User: How does a nanobody grip a sheet where hydrophobic side chains lie among charged ones? The target is an HPr family phosphocarrier protein from Eubacteriales.

Target: MKIMRIKLNTLNDANSLVKSIDKYNYDIDAVCGRYVIDAKSIMGLLSLGIPKEIFIVIHTNNKDVISKFEEDISKWKVEE

Starting nanobody: EVQLVESGGGLVQAGGSLRLSCVASGINSFESFTAWYRQPPGNERDWVATIKGYKPIYADSVKGRFTVSRDNAKNTLYLQMNSLEPEDTATYYCWDIRLLIWGQGTLVTVSS

This is the structural model for those sequences.
């Protein structure tokens, strides 16, 4: 399981994120402070209050899946 | 500040059981997302289990053998490990999303 920080600036970012990750058959969580929501839920993401930095987590040890997931979300990743 | 301290590791024979504990201190809002990881000697750290509130999720390699639980009154996370195999030998860490560094962990050695 790898933890990545991303920033969603607009509603379109949230929609695009969901479309990019919906294909994965794993639990994917968005974590903001004490809140944990399903990252595949557009209503869940919007409930966090966009714009927002969140942690995103895919629950697997499959290295190939993790690498592809990182690539798919790379445009929203926060440097540092 | 949140501090997590793991304990309960030791030497056990294959087929045996151990229960690990992770005690939290400095908790004001701890418990929404916590996890167990393990690092086998000379290898990368692997995810073992996550508990979201009271809903556990397990890595495939430990399903049916390990059980994660939480005691909110004690701010303690438990990992019950049954049917241990030599491949389970690792340093076990608990983890919270707010921690920037790993704790010292607790060593589990499973001998054949």
């Amino acid at each position: 399981m790898k933890i990545m920080r991303i920033k969603l600036n607009t509603l379109n970012d949230a929609n695009s994120l969901v479309k990019s990750i919906d294909k994965y058959n794993y639990d994917i969580d968005a974590v903001c402070g004490r809140y944990v929501i399903d990252a595949k839920s557009i209503m869940g993401l919007l409930s966090l209050g966009i714009p927002k930095e969140i942690f995103i987590v895919i629950h697997t040890n499959n290295k190939d899946v993790i690498s592809k997931f990182e690539e798919d979300i790379s445009k929203w990743k926060v440097e540092e | 500040e949140v501090q997590l301290v793991e304990s309960g590791g030791g030497l056990v024979q294959a087929g045996g059981s151990l229960r690990l504990s992770c005690v939290a201190s400095g908790i004001n809002s701890f418990e929404s997302f916590t996890a167990w990881y393990r690092q086998p000697p000379g290898n990368e750290r692997d995810w073992v289990a996550t508990i979201k509130g009271y809903k556990p999720i397990y890595a495939d390699s430990v399903k049916g053998r390990f059980t994660v639980s939480r005691d909110n009154a004690k701010n303690t996370l438990y990992l019950q490990m049954n049917s241990l195999e030599p491949e389970d030998t690792a340093t076990y860490y608990c983890w919270d999303i707010r921690l920037l560094i790993w704790g010292q962990g607790t060593l589990v050695t499973v001998s054949s």

Model: It has to cover the nonpolar surface without stranding charges. The target offers Met1, Ile3, Val31, Val36, Phe55 and Val57, alongside Asp27, Asp29 and His59. Numbering is sequential along each chain, without an antibody scheme. All structures and binding effects here are computed, not measured.

User: How does S29R/S32R/F33M/A35P compare with the start? Binder Ser29 grazes target Arg34, Ser32 hydrogen-bonds to that arginine's backbone, and Ala35 grazes target Met1. Binder Phe33 covers target Met1, Asp29, Val31, Val36, Val57 and His59.

Model: It probably binds about as well, so the start remains the incumbent. Met33 keeps the target's valines and Asp29, while Pro35 meets Met1. Arg32 trades the hydrogen bond for packing on target Val36, and Arg29 nears the like-charged Arg34. Gains and losses may cancel.

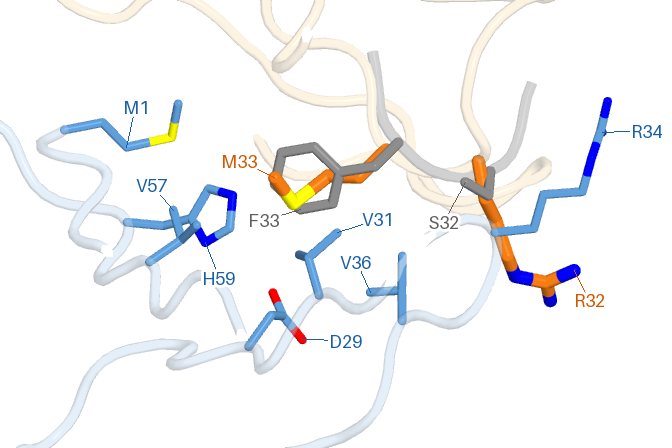
F33M and S32R near target Arg34, Val36 and His59, with old side chains gray, new ones orange and target residues blue. Each close-up shows one of several predicted models, with close polar atoms joined by dashes; some don't hold up in repeat predictions, and the text doesn't count them.

User: Keep or toss S29G/F33D, which changes that grazing serine and central ring?

Model: Toss; predicted binding worsens. No reliable pose emerges, but a carboxylate among the target's valines and beside Asp29 is plausibly costly.

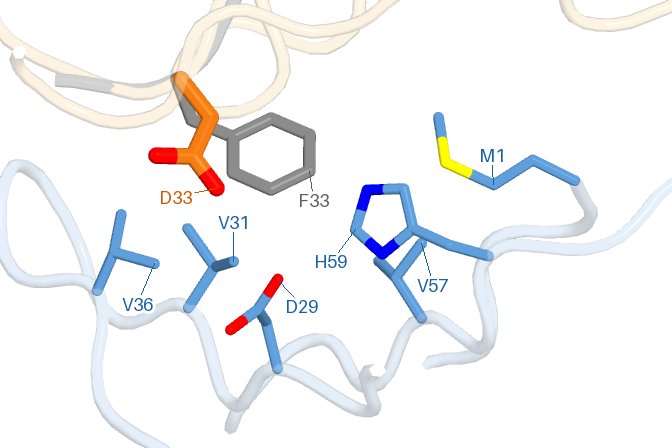
F33D laid onto the incumbent's pose, by target Asp29, Val31 and Val36.

User: What happens with F33L/I57N? Besides the ring, it replaces binder Ile57, which rests on target Asp27 and His59.

Model: Binding is expected to decrease, and the placement is uncertain. Leucine may cover the patch less well than phenylalanine, though Asn57 could also contribute.

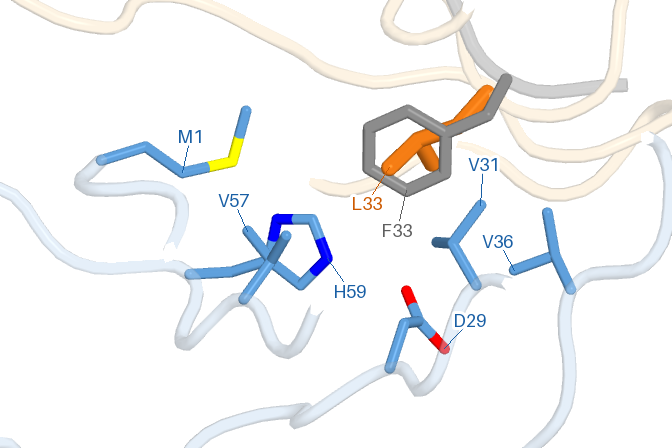
F33L near target Val31, Val36 and Val57.

User: Evaluate F33D/I97V. Binder Ile97 lies against target Val31 and Phe55.

Model: It probably underperforms the incumbent, with no trustworthy pose. Both Asp33 designs lose ground, casting suspicion on the charge, although valine also removes some nonpolar surface.

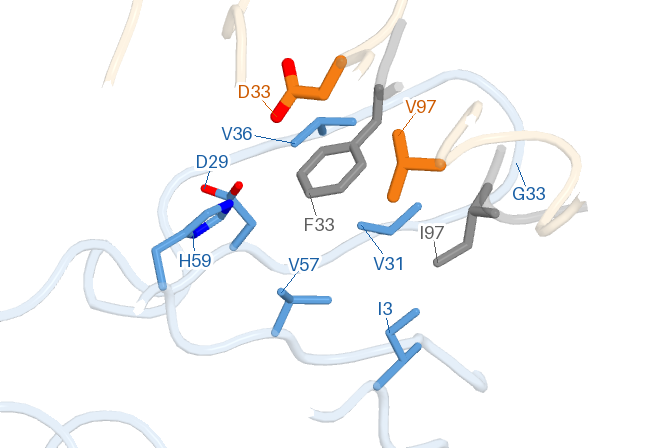
F33D and I97V near target Ile3, Asp29 and Val31.

User: Is S32Y/F33H/T50H/I57Y worth keeping? Alongside the Ser32, Phe33 and Ile57 contacts, it alters binder Thr50, which packs and hydrogen-bonds with target His59.

Model: No; predicted binding weakens. The geometry is unresolved, so crowding from the new rings around target His59 is only a guess.

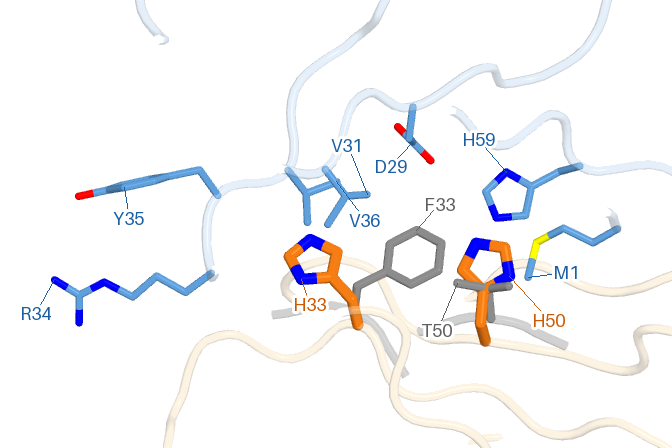
F33H and T50H laid onto the incumbent's pose, by target Met1, Val36 and His59.

User: And S29T/S32G/F33I/T50G, at positions touching target Arg34, the valines and His59?

Model: Predicted binding falls sharply, and no dependable complex forms. The glycines remove both hydroxyls from positions that hydrogen-bond to the target, and the central ring goes too, so losses may accumulate.

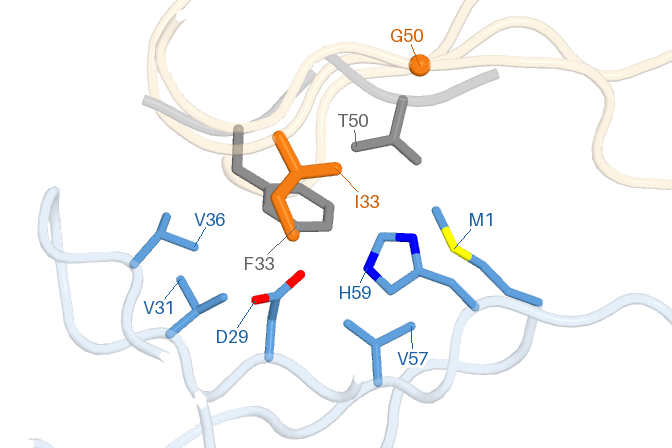
F33I and T50G near target Val31, Val36 and His59.

User: Assess K52R/R98Y. Binder Lys52 packs on target Val36 and Asp29, forming a salt bridge with the latter. Binder Arg98 has no steady partner.

Model: It probably outperforms the start, and becomes the incumbent. Arg52 preserves the lysine's contacts. Tyr98 packs on target Gly33 and Phe55 and hydrogen-bonds to the glycine's backbone. Those additions may explain the gain, but neither substitution is isolated.

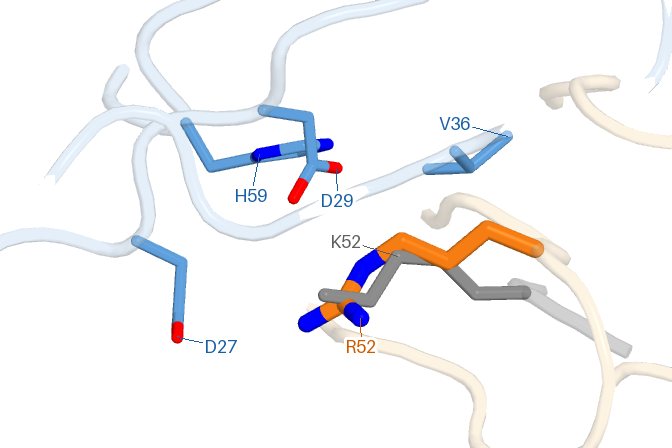
K52R near target Asp27, Asp29 and Val36.

User: Keep or toss S32A/P56T/I57V/I97F? Binder Ser32 holds target Arg34, Pro56 has no stable contact, Ile57 meets Asp27 and His59, and Ile97 now touches Ile3, Val31 and Phe55.

Model: Toss; computed binding worsens. Ala32 only brushes target Arg34, Val57 on the binder keeps just His59, and Thr56 stays unengaged. Phe97 shifts to target Met1, Ile3 and Val57, while Tyr98 loses its hydrogen bond. A new salt bridge from binder Glu31 to Arg34 apparently cannot compensate.

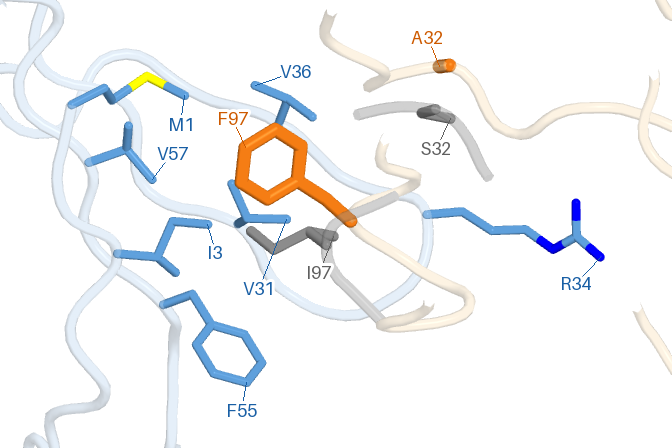
I97F and S32A near target Met1, Ile3 and Arg34.

User: What does T50R/I97L do to the contacts with target His59 and the Ile3, Val31 and Phe55 cluster?

Model: Binding is predicted to drop steeply, without a credible pose. Arginine may be too long for threonine's place against target His59, though leucine's different branching could matter too.

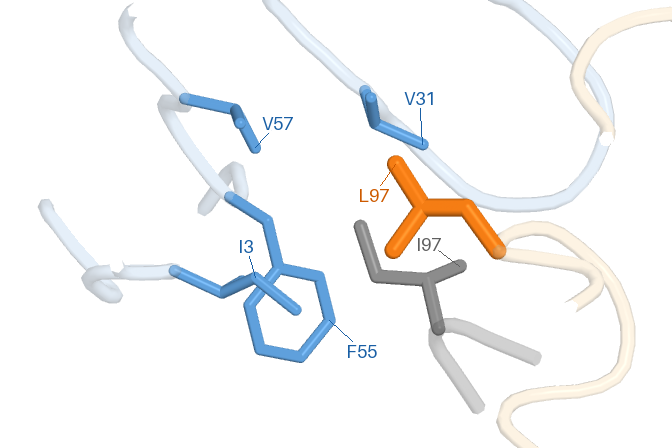
I97L near target Ile3, Val31 and Phe55.

User: Evaluate A35M/I57Y/W95Y/Y98L. Binder Ala35 grazes target Met1, Ile57 meets Asp27 and His59, Trp95 covers Met1 and Ile3, and Tyr98 holds Gly33 and Phe55.

Model: It probably falls far below the incumbent. The docking is unclear, so no cause can be singled out, but leucine's side chain cannot hydrogen-bond as tyrosine's can.

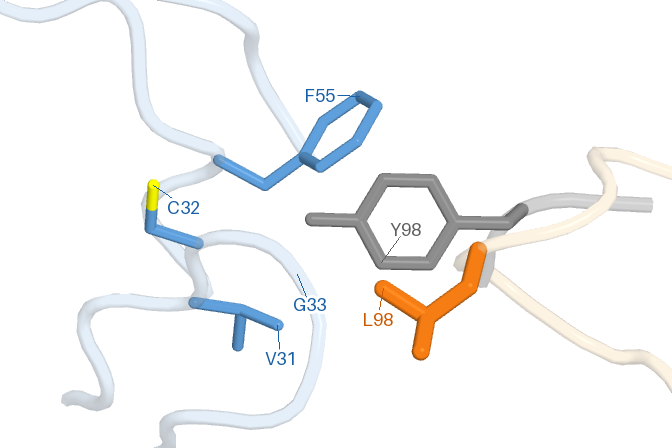
Y98L laid onto the incumbent's pose, by target Gly33 and Phe55.

User: Keep or toss T50S/R52L/I97T/Y98F? The old residues engage target His59, Asp29, Val31 and Gly33, respectively, among others.

Model: Toss; predicted binding is much worse, with no convincing arrangement. Leu52 cannot form a salt bridge, Phe98 lacks a hydroxyl, and Thr97 brings polarity to a greasy spot. Any could contribute.

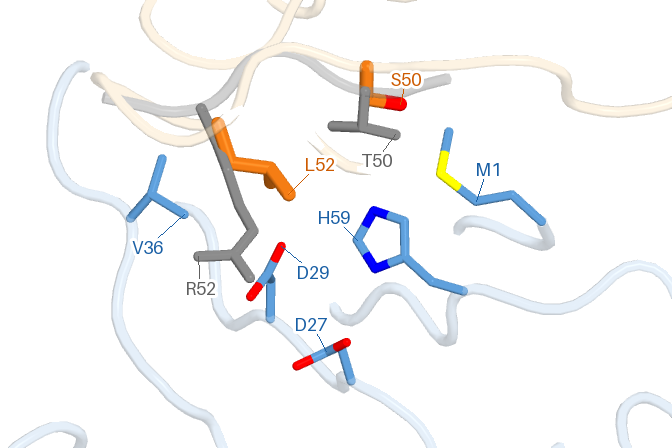
R52L and T50S laid onto the incumbent's pose, by target Asp29 and His59.

User: What about I57T/I97F, replacing the isoleucines on target Asp27 and His59 and on the Val31 cluster?

Model: Modelled binding decreases. Thr57 hardly reaches its partners, and Phe97 spreads over target Met1, Ile3, Val31 and Val57. Binder Ser32, Thr50 and Tyr98 lose hydrogen bonds, despite new contacts elsewhere. Both Phe97 designs rearrange similarly, suggesting the ring may unseat the binder.

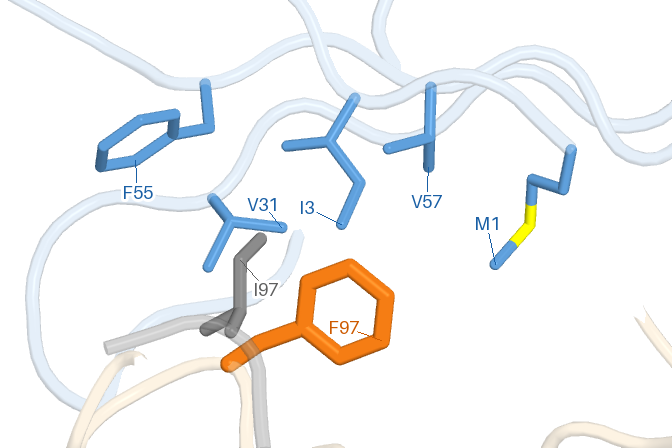
I97F near target Met1, Ile3 and Val57.

User: How does I57H/Y98N compare? Binder Ile57 packs on target Asp27 and His59, and Tyr98 on Gly33 and Phe55.

Model: It probably underperforms by a wide margin. His57 adds a hydrogen bond to target Asp27, but Asn98 retains only packing on Gly33, and binder Ser32 and Thr50 lose their hydrogen bonds. One new bond seems poor compensation.

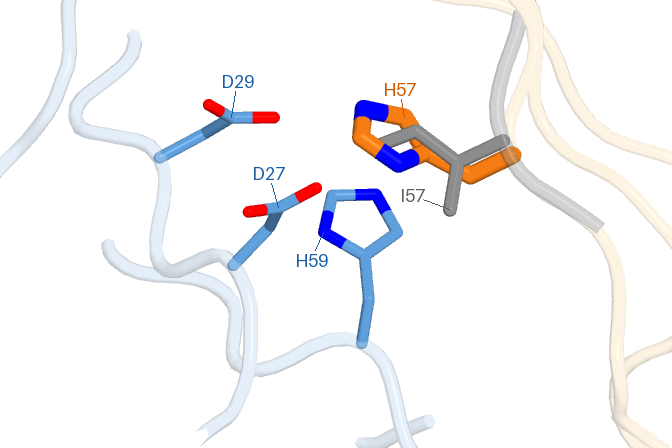
I57H near target Asp27, Asp29 and His59.

User: Keep or toss T50P/I57W, changing two binder residues against target His59?

Model: Toss; predicted binding worsens greatly, and the pose is undetermined. Proline removes a hydroxyl and may distort the binder's strand, while tryptophan may crowd the site.

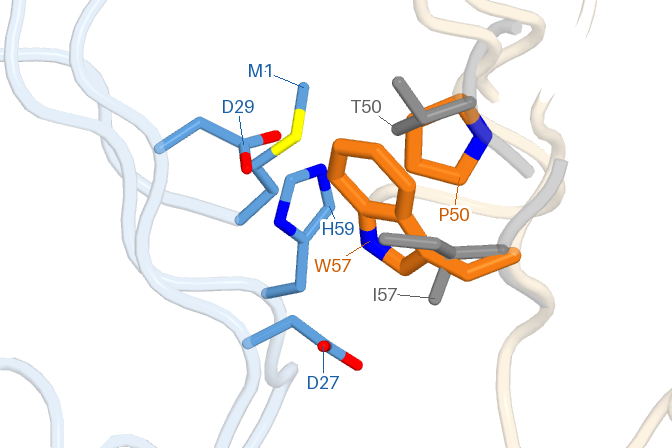
I57W and T50P laid onto the incumbent's pose, by target Asp27 and His59.

User: What follows from F33W/T50S, at the ring on the target's valines and the threonine on His59?

Model: Binding is expected to decrease. Trp33 keeps the ring's partners, adds target Ile3 and hydrogen-bonds to Asp29. Ser50 still bonds to His59 but no longer packs there. The missing methyl might matter, but the contacts don't clearly explain the decline.

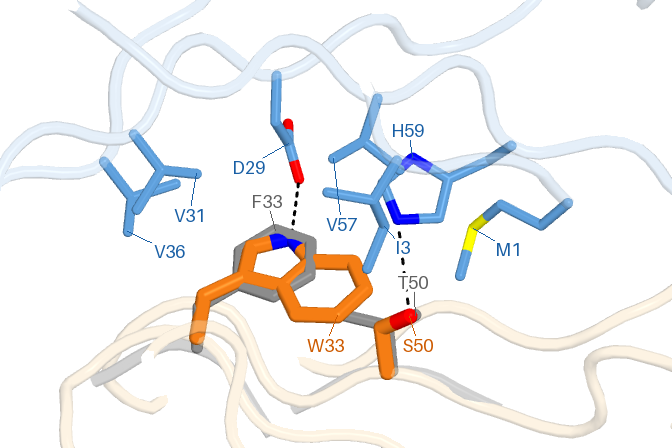
F33W and T50S near target Ile3, Asp29 and His59.

User: Evaluate F33E/I97S, replacing two residues that cover target Val31 and its hydrophobic neighbours.

Model: It probably trails the incumbent. Glu33 hydrogen-bonds to target His59 but sits near the negative Asp29, and Ser97 touches only Val31. Repulsion and lost nonpolar cover are the likely costs.

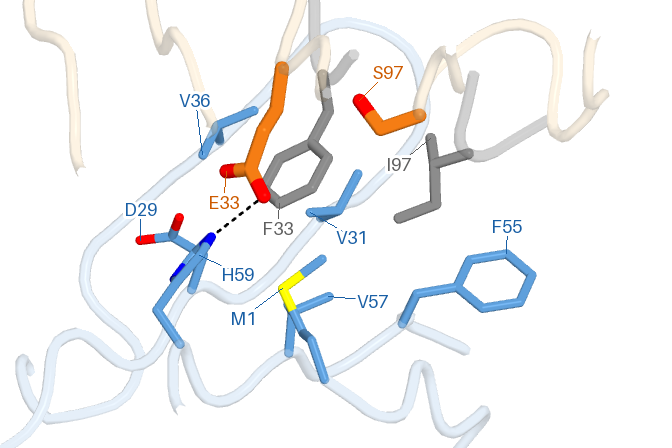
F33E and I97S near target Asp29, Val31 and His59.

User: Keep or toss P56T/I57S? Binder Pro56 has no lasting contact, and Ile57 lies on target Asp27 and His59.

Model: Keep; predicted binding improves, making this the incumbent. Ser57 hydrogen-bonds to target Asp27 and still packs on His59, although binder Ile97 slips off Ile3. A small donor may suit this polar edge, but the more distant-sitting Thr57 and bulkier His57 designs show that polarity guarantees nothing. Thr56 makes no steady contact, yet could act through the backbone.

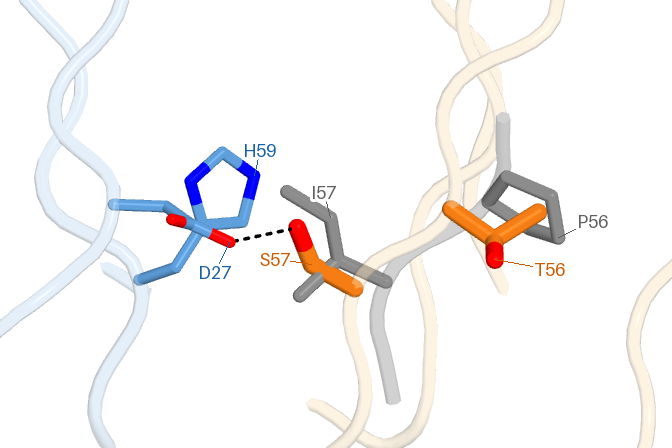
I57S and P56T near target Asp27 and His59.

User: What happens with E31G/K55R/I97M/L100N? Binder Glu31 now pairs with target Arg34, and Lys55 with Asp27. Ile97 touches target Val31 and Phe55, while Leu100 has no steady partner.

Model: Predicted binding increases, and all four carry forward. Met97 regains target Ile3 while keeping Val31 and Phe55, perhaps because an unbranched chain adapts well. Arg55 pairs with Asp29 instead, and Gly31 and Asn100 make no stable contacts. Binder Arg52 loses a bridge to Asp27, and Tyr98 leaves Phe55. The credit cannot be divided.

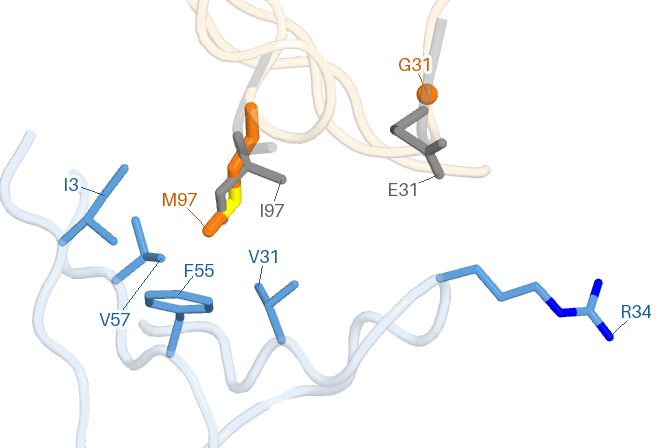
I97M and E31G near target Ile3, Val31, Arg34 and Phe55.

User: Which design is best overall, and what does this target want?

Model: That last one, predicted to bind far better than the start, with a confidently modelled interface.

Final nanobody: EVQLVESGGGLVQAGGSLRLSCVASGINSFGSFTAWYRQPPGNERDWVATIRGYRTSYADSVKGRFTVSRDNAKNTLYLQMNSLEPEDTATYYCWDMYLNIWGQGTLVTVSS

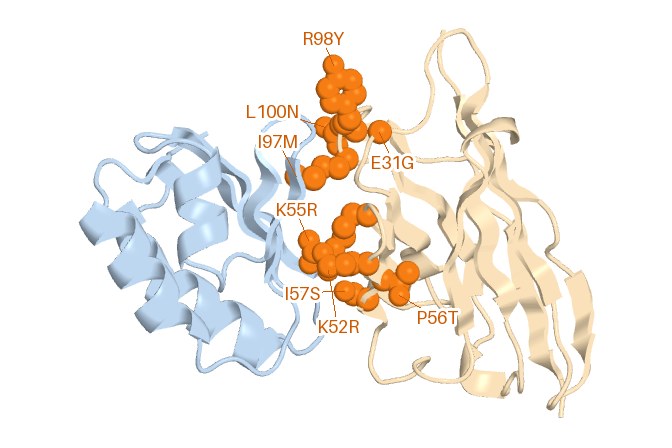
The final complex, target pale blue and binder pale orange, with side chains that differ from the start as orange spheres.

The predictions favor a hydrophobic core of binder Phe33 on the target's valines, Trp95 on Ile3, and Met97 across Ile3, Val31 and Phe55. Around it, they favor arginines at 52 and 55 against target Asp29, Ser57 bonding to Asp27, Thr50 to His59, and Ser32 to the Arg34 backbone. Tyr98 arrives with a predicted gain, though it is not a steady contact in the final model.

The binder's framework contributes too, through positions never varied: Tyr37 meets target Met1, Trp47 spans Met1 and His59 through Asn61, and Glu44 pairs with Lys63.

The predictions disfavor acids at binder position 33, replacing Thr50, rings at 57, and phenylalanine or small polar residues at 97. Since substitutions always come in groups, these preferences remain inferences.